Biochemist: An exposed phenylalanine on a strand marks this site on the copper chaperone PCu(A)C from Actinomycetes.

The target sequence is: MSHTPRPRTERLDALGFAIVTDGEGNGRVVGTLLNTTDEPAALVSAEVDSERGPVTAAVLEEEIDLPPGEPVELARVPAVAVQADDLPVGFFVELTLGLDDGSTVDLLVPVEPQEGPYAEIEVVTPPDGDVTP

The starting nanobody is: QVQLVESGGGLVQAGGSLRLSCAASGSTFSIYIMGWYRQAPGKQRELVAAISRRGLTMYADSVKGRFTLSRDNAKNTVYLQMNSLKPEDTAVYYCNVNSDDNYWGQGTQVTVSS

This is the structural model for those sequences.
């Protein structure tokens, strides 16, 4: 039982959110989502707004299921990946998570290094779309 | 240049309340995320709370439910309302604009006696 109340949205509680970066401009969203309703939900999109420049974010496996009443740890499911030229540790960004019914969850999240509590977090490098010569 | 001035600290009994203010000069307030940090003697500076221009907030777990962060963009000021204070909250409190290390204020001392 938690001794610290968490803010609630209409559908989800969000706890412990961060973007863990490898220091190379790649990141992974971590944190806990709890579907507080009795109806199934799914996370289908992610967007990141940064004062430092453009950020690409994506739910890599199309969707992440959020069963009623079951906490989902984003570090333990297929990644919500982030990529940007400028994603410095210690900075904050606004993260918008999109659900299957079109609703969103807006969060202010820190950018954290792949160290300490995040040392074992796998940061996925998105597929390279390089133009060949 | 951005200047930050913290105020509102003091000595308070456990269970009491204080309201901290951070006044920022310049247009940076309307663009940047502003945060409160604290540093107790012998410890590293830690994040207490942050607020975006749109008013999205986050809080350290140790202060959730007791502290409320708000901002007044017309006055370029953020406020940290601190309720149910504990001796563990004793620290120098600093505000910061989260995009530049040069934006630290001087800090304001909060001391919570048992």
């Amino acid at each position: 039982m938690s001794h610290t109340p968490r803010p609630r949205t209409e559908r989800l509680d969000a706890l412990g959110f961060a973007i863990v970066t490898d220091g190379e401009g790649n990141g992974r969203v971590v944190g806990t989502l709890l579907n507080t309703t009795d109806e199934p939900a799914a996370l289908v999109s992610a967007e990141v707004d940064s004062e430092r420049g453009p950020v690409t974010a994506a739910v890599l496996e199309e969707e992440i299921d959020l069963p009623p009443g079951e906490p989902v740890e984003l570090a333990r499911v297929p990644a919500v990946a982030v990529q940007a030229d400028d994603l410095p540790v210690g900075f904050f960004v606004e993260l918008t998570l999109g659900l299957d019914d079109g609703s969103t969850v807006d969060l202010l999240v820190p950018v954290e290094p792949q160290e300490g509590p995040y040392a074992e977090i796998e940061v996925v490098t998105p597929p390279d779309g390089d133009v060949t010569p | 240049q951005v200047q930050l001035v913290e105020s509102g600290g003091g000595l308070v009994q456990a269970g009491g309340s204080l309201r901290l203010s951070c006044a920022a000069s310049g247009s940076t307030f309307s663009i940047y995320i502003m945060g409160w940090y604290r540093q107790a003697p012998g410890k590293q500076r830690e994040l207490v709370a942050a607020i975006s221009r749109r008013g999205l907030t986050m809080y350290a777990d140790s202060v959730k439910g007791r502290f409320t962060l708000s901002r007044d963009n017309a006055k370029n000021t953020v406020y940290l309302q601190m309720n149910s204070l504990k001796p563990e909250d004793t620290a120098v409190y600093y505000c910061n604009v989260n995009s530049d290390d040069n934006y630290w204020g001087q800090g304001t001392q909060v001391t919570v006696s048992s």

How do they meet?

Structural biologist: All structures and outcomes here are computed, not measured. That phenylalanine, target Phe92, lies against binder Ile33, Leu47, Ala50, Met58 and Asn98. Nearby, the binder's CDR2 loop meets an acidic patch: Ser52 and Arg54 engage target Glu94, and Leu56 rests against Glu94 and Asp106. Each round mutates the template, meaning the best design so far.

Biochemist: What does Phe29Ser do in CDR1?

Structural biologist: It is predicted to bind better and becomes the template. Neither residue contacts the target consistently, so the effect may be indirect. Binder Tyr32 and Arg54 gain packing against target Glu51 and Glu94, respectively, while binder Ile33 and Asn98 lose theirs against Leu108 and Phe91.

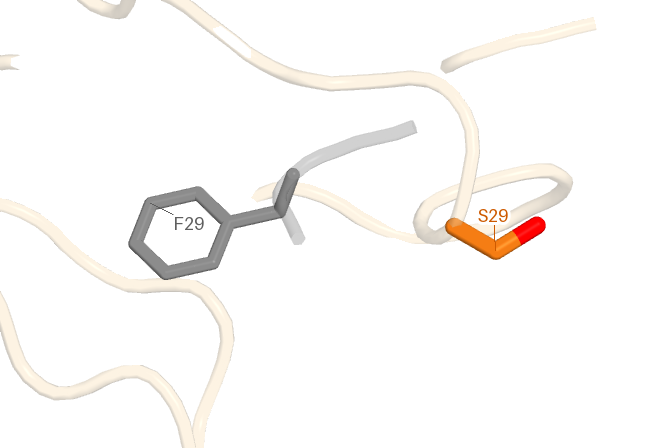
Phe29Ser overlaid, with the old side chain gray and the new orange; target residues, blue in other close-ups, are too distant to appear. Dashes in these pictures mark polar contacts in a single prediction; only those that persist from model to model count as bonds in the text.

Biochemist: And Tyr32Phe, in the same loop?

Structural biologist: It is predicted to be harmless but no help, so the template stays. Both rings lie against target Glu51, suggesting that the hydroxyl is dispensable.

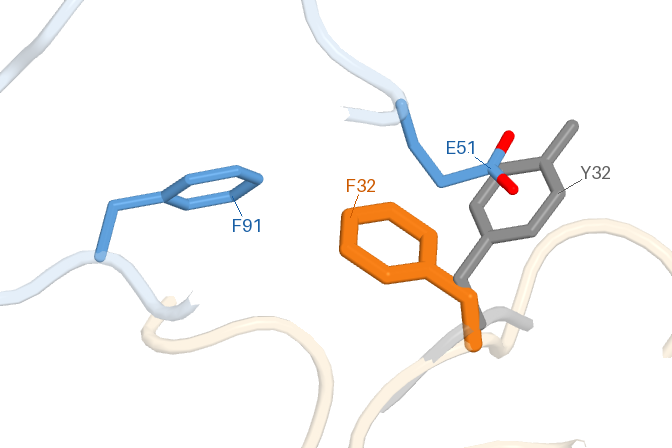
Tyr32Phe with target Glu51 and Phe91.

Biochemist: What about Thr57Arg in CDR2?

Structural biologist: Predicted binding is about the same, and threonine stays. Either side chain only grazes target Leu108. New contacts elsewhere, including binder Lys64 against target Leu15, bring no evident benefit.

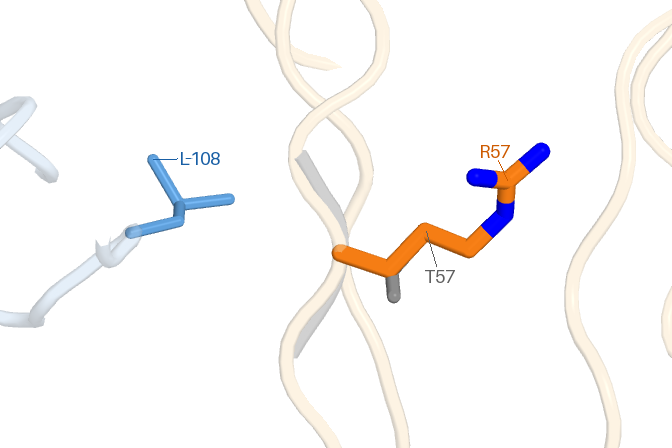
Thr57Arg with target Leu108.

Biochemist: How does Ser99Arg fare in CDR3?

Structural biologist: It is expected to hurt. Serine hydrogen-bonds to the backbone of target Gly90 and sits against Phe91. The much longer arginine loses that bond and most of the packing, which may explain the setback.

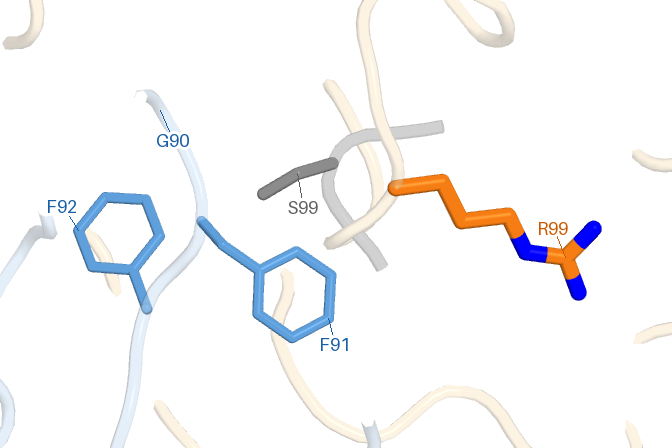
Ser99Arg with target Gly90, Phe91 and Phe92.

Biochemist: Back in CDR2, what does Leu56Asn do?

Structural biologist: That variant is predicted to bind far worse. Leucine lies across target Glu94, Asp106 and Leu107, whereas asparagine offers just a hydrogen bond to Glu94. Even beside acidic residues, a well-fitted nonpolar surface seems worth more than that bond.

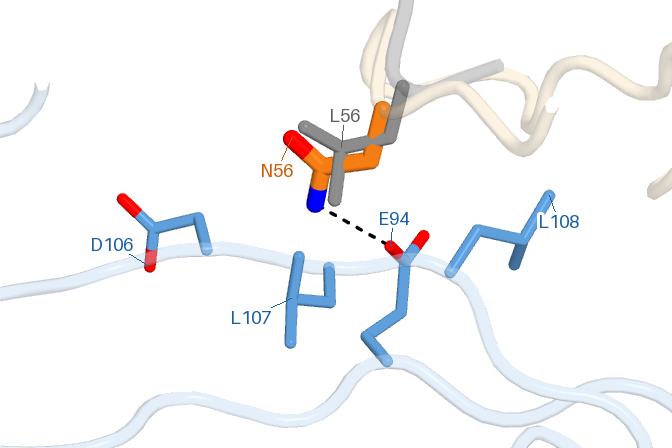
Leu56Asn with target Glu94, Asp106, Leu107 and Leu108.

Biochemist: And Leu56Trp?

Structural biologist: It is predicted to be very harmful. Leucine's defined packing gives way to a complex that cannot be placed reliably. Tryptophan may be too bulky, but there are no trustworthy new contacts to confirm that.

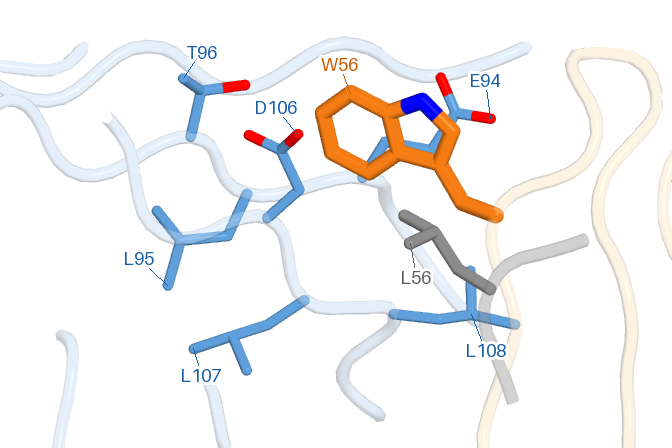
Leu56Trp with target residues including Glu94, Asp106 and Leu107.

Biochemist: What happens with Arg54Ile nearby?

Structural biologist: It is expected to hurt badly. Arginine forms salt bridges with target Glu94 and Asp106, while isoleucine hardly reaches Glu94. Losing a long, positively charged partner for those carboxylates is the likely cost.

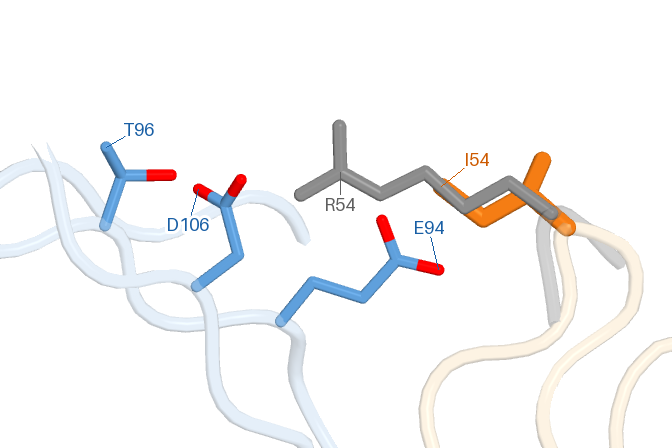
Arg54Ile with target Glu94, Thr96 and Asp106.

Biochemist: What about Tyr32Arg in CDR1?

Structural biologist: The design is predicted to bind worse. Arginine keeps the contact with target Glu51 and adds a salt bridge to Asp49. However, among other shifts, binder Ser52 loses its hydrogen bond to Glu94 and its packing against Leu108. The new charge pair may come at CDR2's expense.

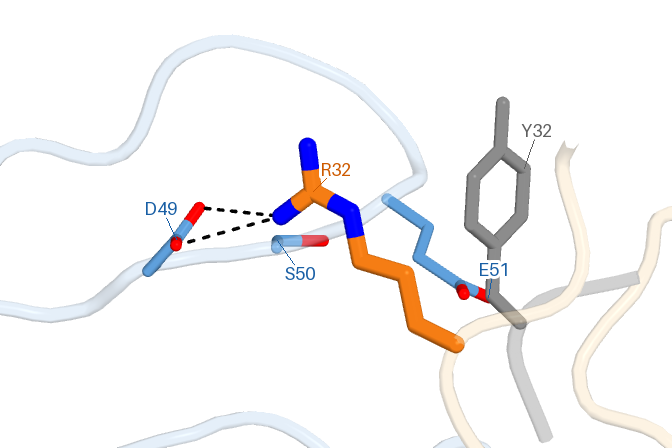
Tyr32Arg with target Asp49, Ser50 and Glu51.

Biochemist: How does Met58Asn fare in CDR2?

Structural biologist: It is predicted to be helpful and joins Phe29Ser in the template. Methionine touches target Phe92 and Pro110. Asparagine keeps Phe92, trades Pro110 for Leu108 and hydrogen-bonds to the Leu108 backbone. A short amide can pair with a strand's exposed backbone, which plausibly accounts for the gain.

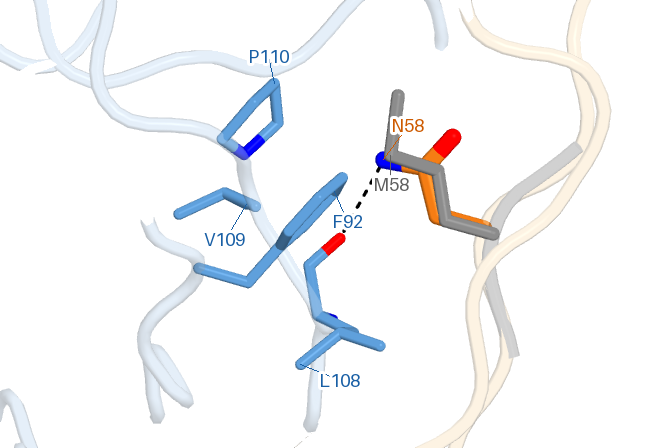
Met58Asn with target Phe92, Leu108, Val109 and Pro110.

Biochemist: And Asp101His in CDR3?

Structural biologist: This mutation is expected to hurt. Neither side chain has a lasting contact with the target. Binder Leu56 loses its packing against target Leu107, but the contacts offer no direct explanation.

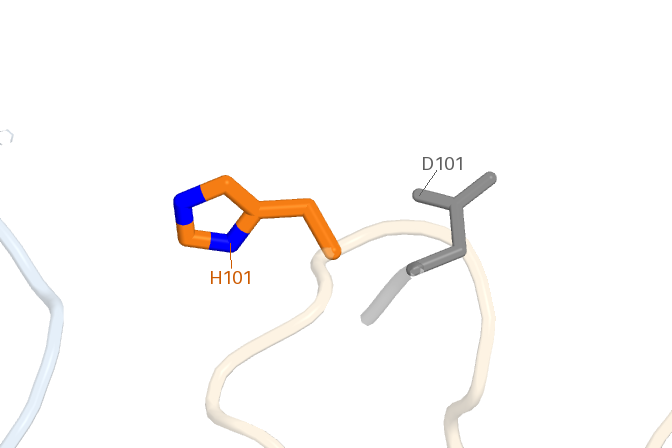
Asp101His overlaid, with no target residue near enough to draw.

Biochemist: What does Asn98Arg do in that loop?

Structural biologist: It is predicted to bind much worse. Asparagine only brushes target Glu51 and Phe91. Arginine gains a hydrogen bond to the Gly90 backbone, and binder Lys64 gains one to the backbone of target Ala14. Those gains don't explain the result; perhaps the extra bulk or charge is hard to accommodate.

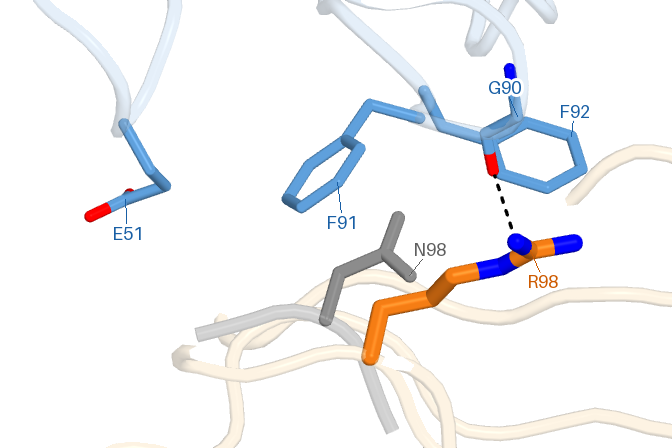
Asn98Arg with target Glu51, Gly90, Phe91 and Phe92.

Biochemist: And Asn102Leu, further along CDR3?

Structural biologist: It is expected to help, and the template takes it on. Asparagine has no stable partner, whereas leucine settles against target Gly90 and Phe91. Covering that aromatic surface with a nonpolar side chain probably extends the hydrophobic interface.

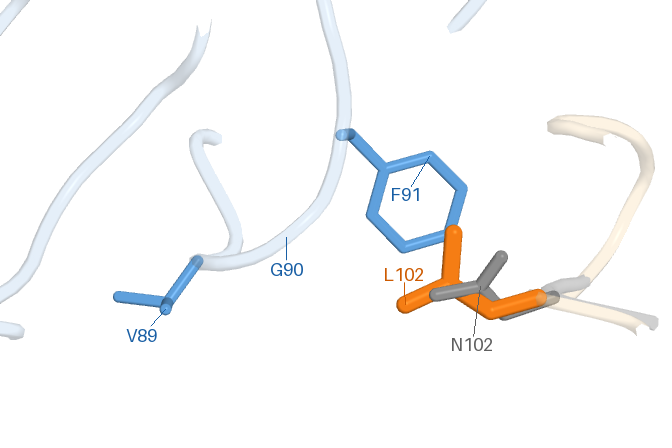
Asn102Leu with target Val89, Gly90 and Phe91.

Biochemist: What does Ser99Trp do on this template?

Structural biologist: It is predicted to be very harmful. Serine now only skims target Arg52 and Phe91. Tryptophan packs against Phe91, but hydrogen bonds disappear between binder Asn98 and the target Phe92 backbone, and between the binder Asp100 backbone and target Arg52. The large ring may displace its own loop.

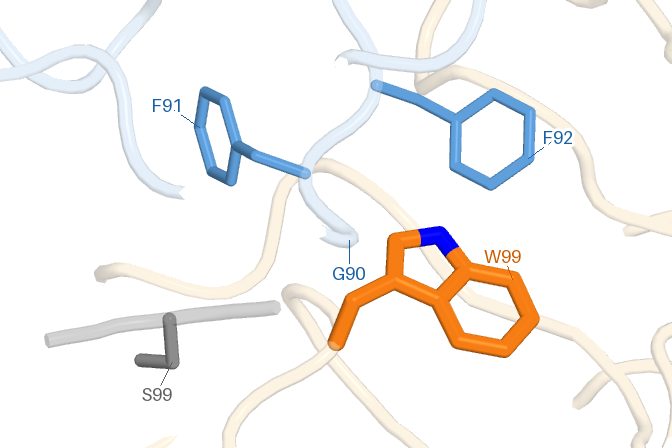
Ser99Trp overlaid, with target Gly90, Phe91 and Phe92.

Biochemist: How about Ser52Tyr in CDR2?

Structural biologist: That design is predicted to bind far worse. Serine hydrogen-bonds to target Glu94 and nestles against Leu108; with tyrosine, no dependable arrangement emerges. The space probably suits a small hydroxyl-bearing residue and cannot take a ring.

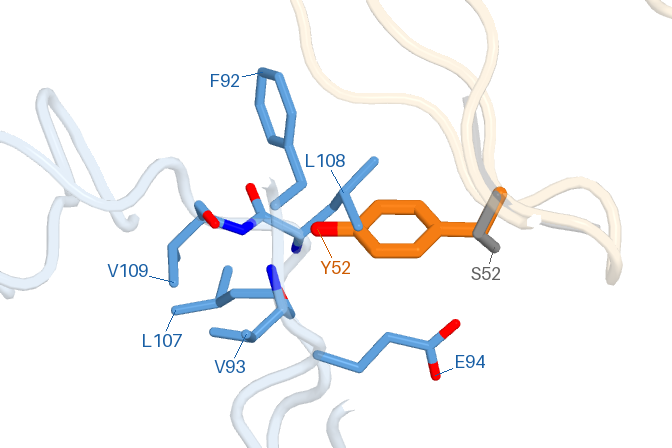
Ser52Tyr laid onto the earlier pose, with target residues including Phe92, Glu94 and Leu108.

Biochemist: What happens with Leu102Phe in CDR3?

Structural biologist: It is expected to hurt a great deal. Both residues lie against target Gly90 and Phe91, so the contacts leave this unexplained. Leucine's shape may matter as well as its hydrophobicity.

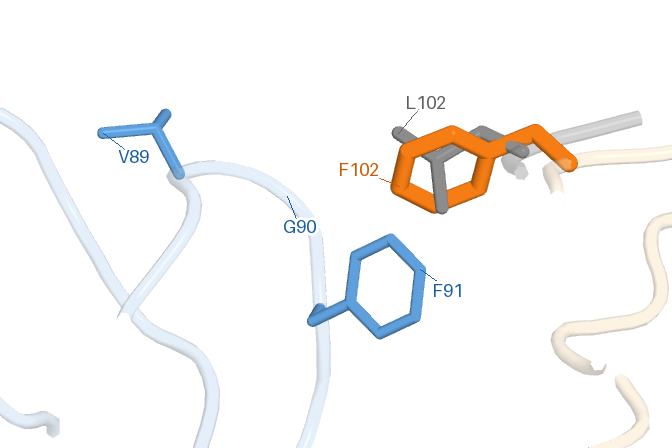
Leu102Phe with target Val89, Gly90 and Phe91.

Biochemist: And Leu56Val in CDR2?

Structural biologist: It is predicted to bind worse. Leucine here spans target Glu94, Asp106, Leu107 and Leu108. The shorter valine retains only the leucines, and binder Ser52 loses its bond to Glu94. Together with the asparagine and tryptophan rounds, this suggests a need for both nonpolar character and leucine's dimensions.

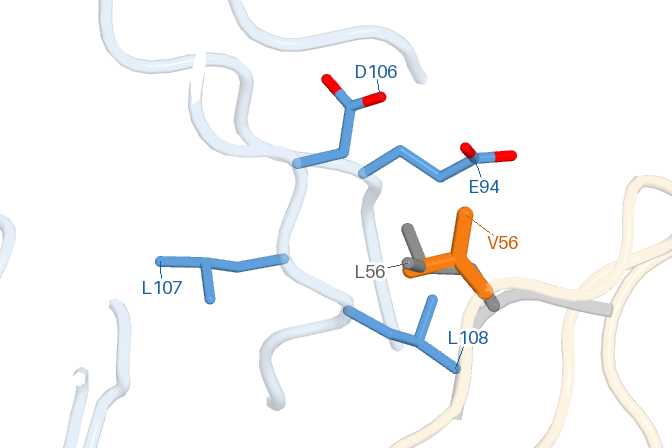
Leu56Val with target Glu94, Asp106, Leu107 and Leu108.

Biochemist: What about Ser99Thr in CDR3?

Structural biologist: It is predicted to be harmful. Both residues make only glancing contact with target Arg52 and Phe91, so no cause is apparent. Every replacement tried here is larger than serine, hinting at limited room or a constrained loop shape.

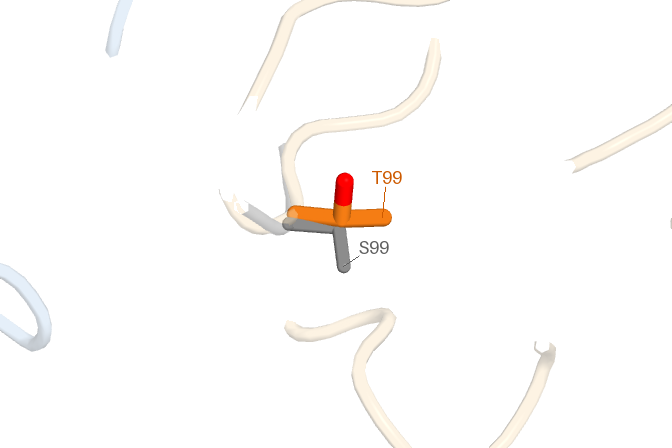
Ser99Thr, with no target residue near enough to draw.

Biochemist: Which design comes out best overall?

Structural biologist: The template carrying Phe29Ser, Met58Asn and Asn102Leu. It is predicted to bind far better than the starting nanobody, with a confidently modelled interface.

Its sequence is: QVQLVESGGGLVQAGGSLRLSCAASGSTSSIYIMGWYRQAPGKQRELVAAISRRGLTNYADSVKGRFTLSRDNAKNTVYLQMNSLKPEDTAVYYCNVNSDDLYWGQGTQVTVSS

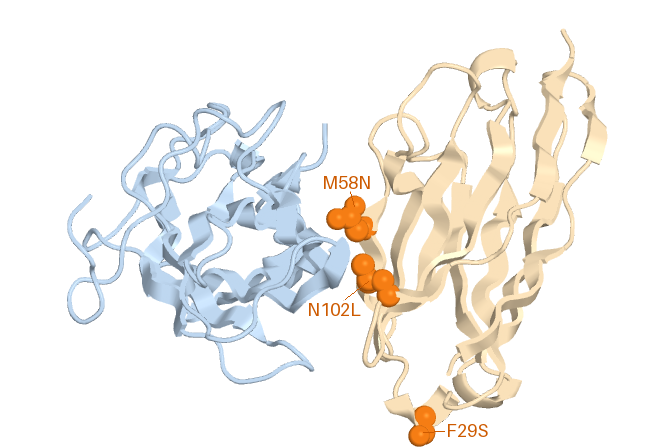
The final complex, with the target pale blue, the binder pale orange and the side chains from Phe29Ser, Met58Asn and Asn102Leu as orange spheres.

Biochemist: So what does this target want from a binder?

Structural biologist: The predictions favor close coverage of target Phe92 and Leu108. Binder Ile33, Leu47 and Ala50 supply nonpolar contacts there, though none is varied, and Asn58 combines packing with a backbone hydrogen bond. At the target's Glu94 and Asp106 patch, they favor small, polar Ser52, positive Arg54 and medium-sized, nonpolar Leu56 on the binder.

Along target Gly90 to Phe92, they favor compact binder residues, Asn98 and Ser99, with Leu102 adding hydrophobic cover. Target Glu51 accepts either tyrosine or phenylalanine at binder position 32 and forms a salt bridge with binder Arg53. Away from direct contact, binder Ser29 and Asp101 are preferred for unclear reasons.

The predictions argue against enlarging binder positions 52, 98 or 99, putting large aromatics at 56 or 102, making 56 shorter or polar, or removing the charge at 54. A new contact seems a poor trade when it disturbs hydrogen bonds already in place.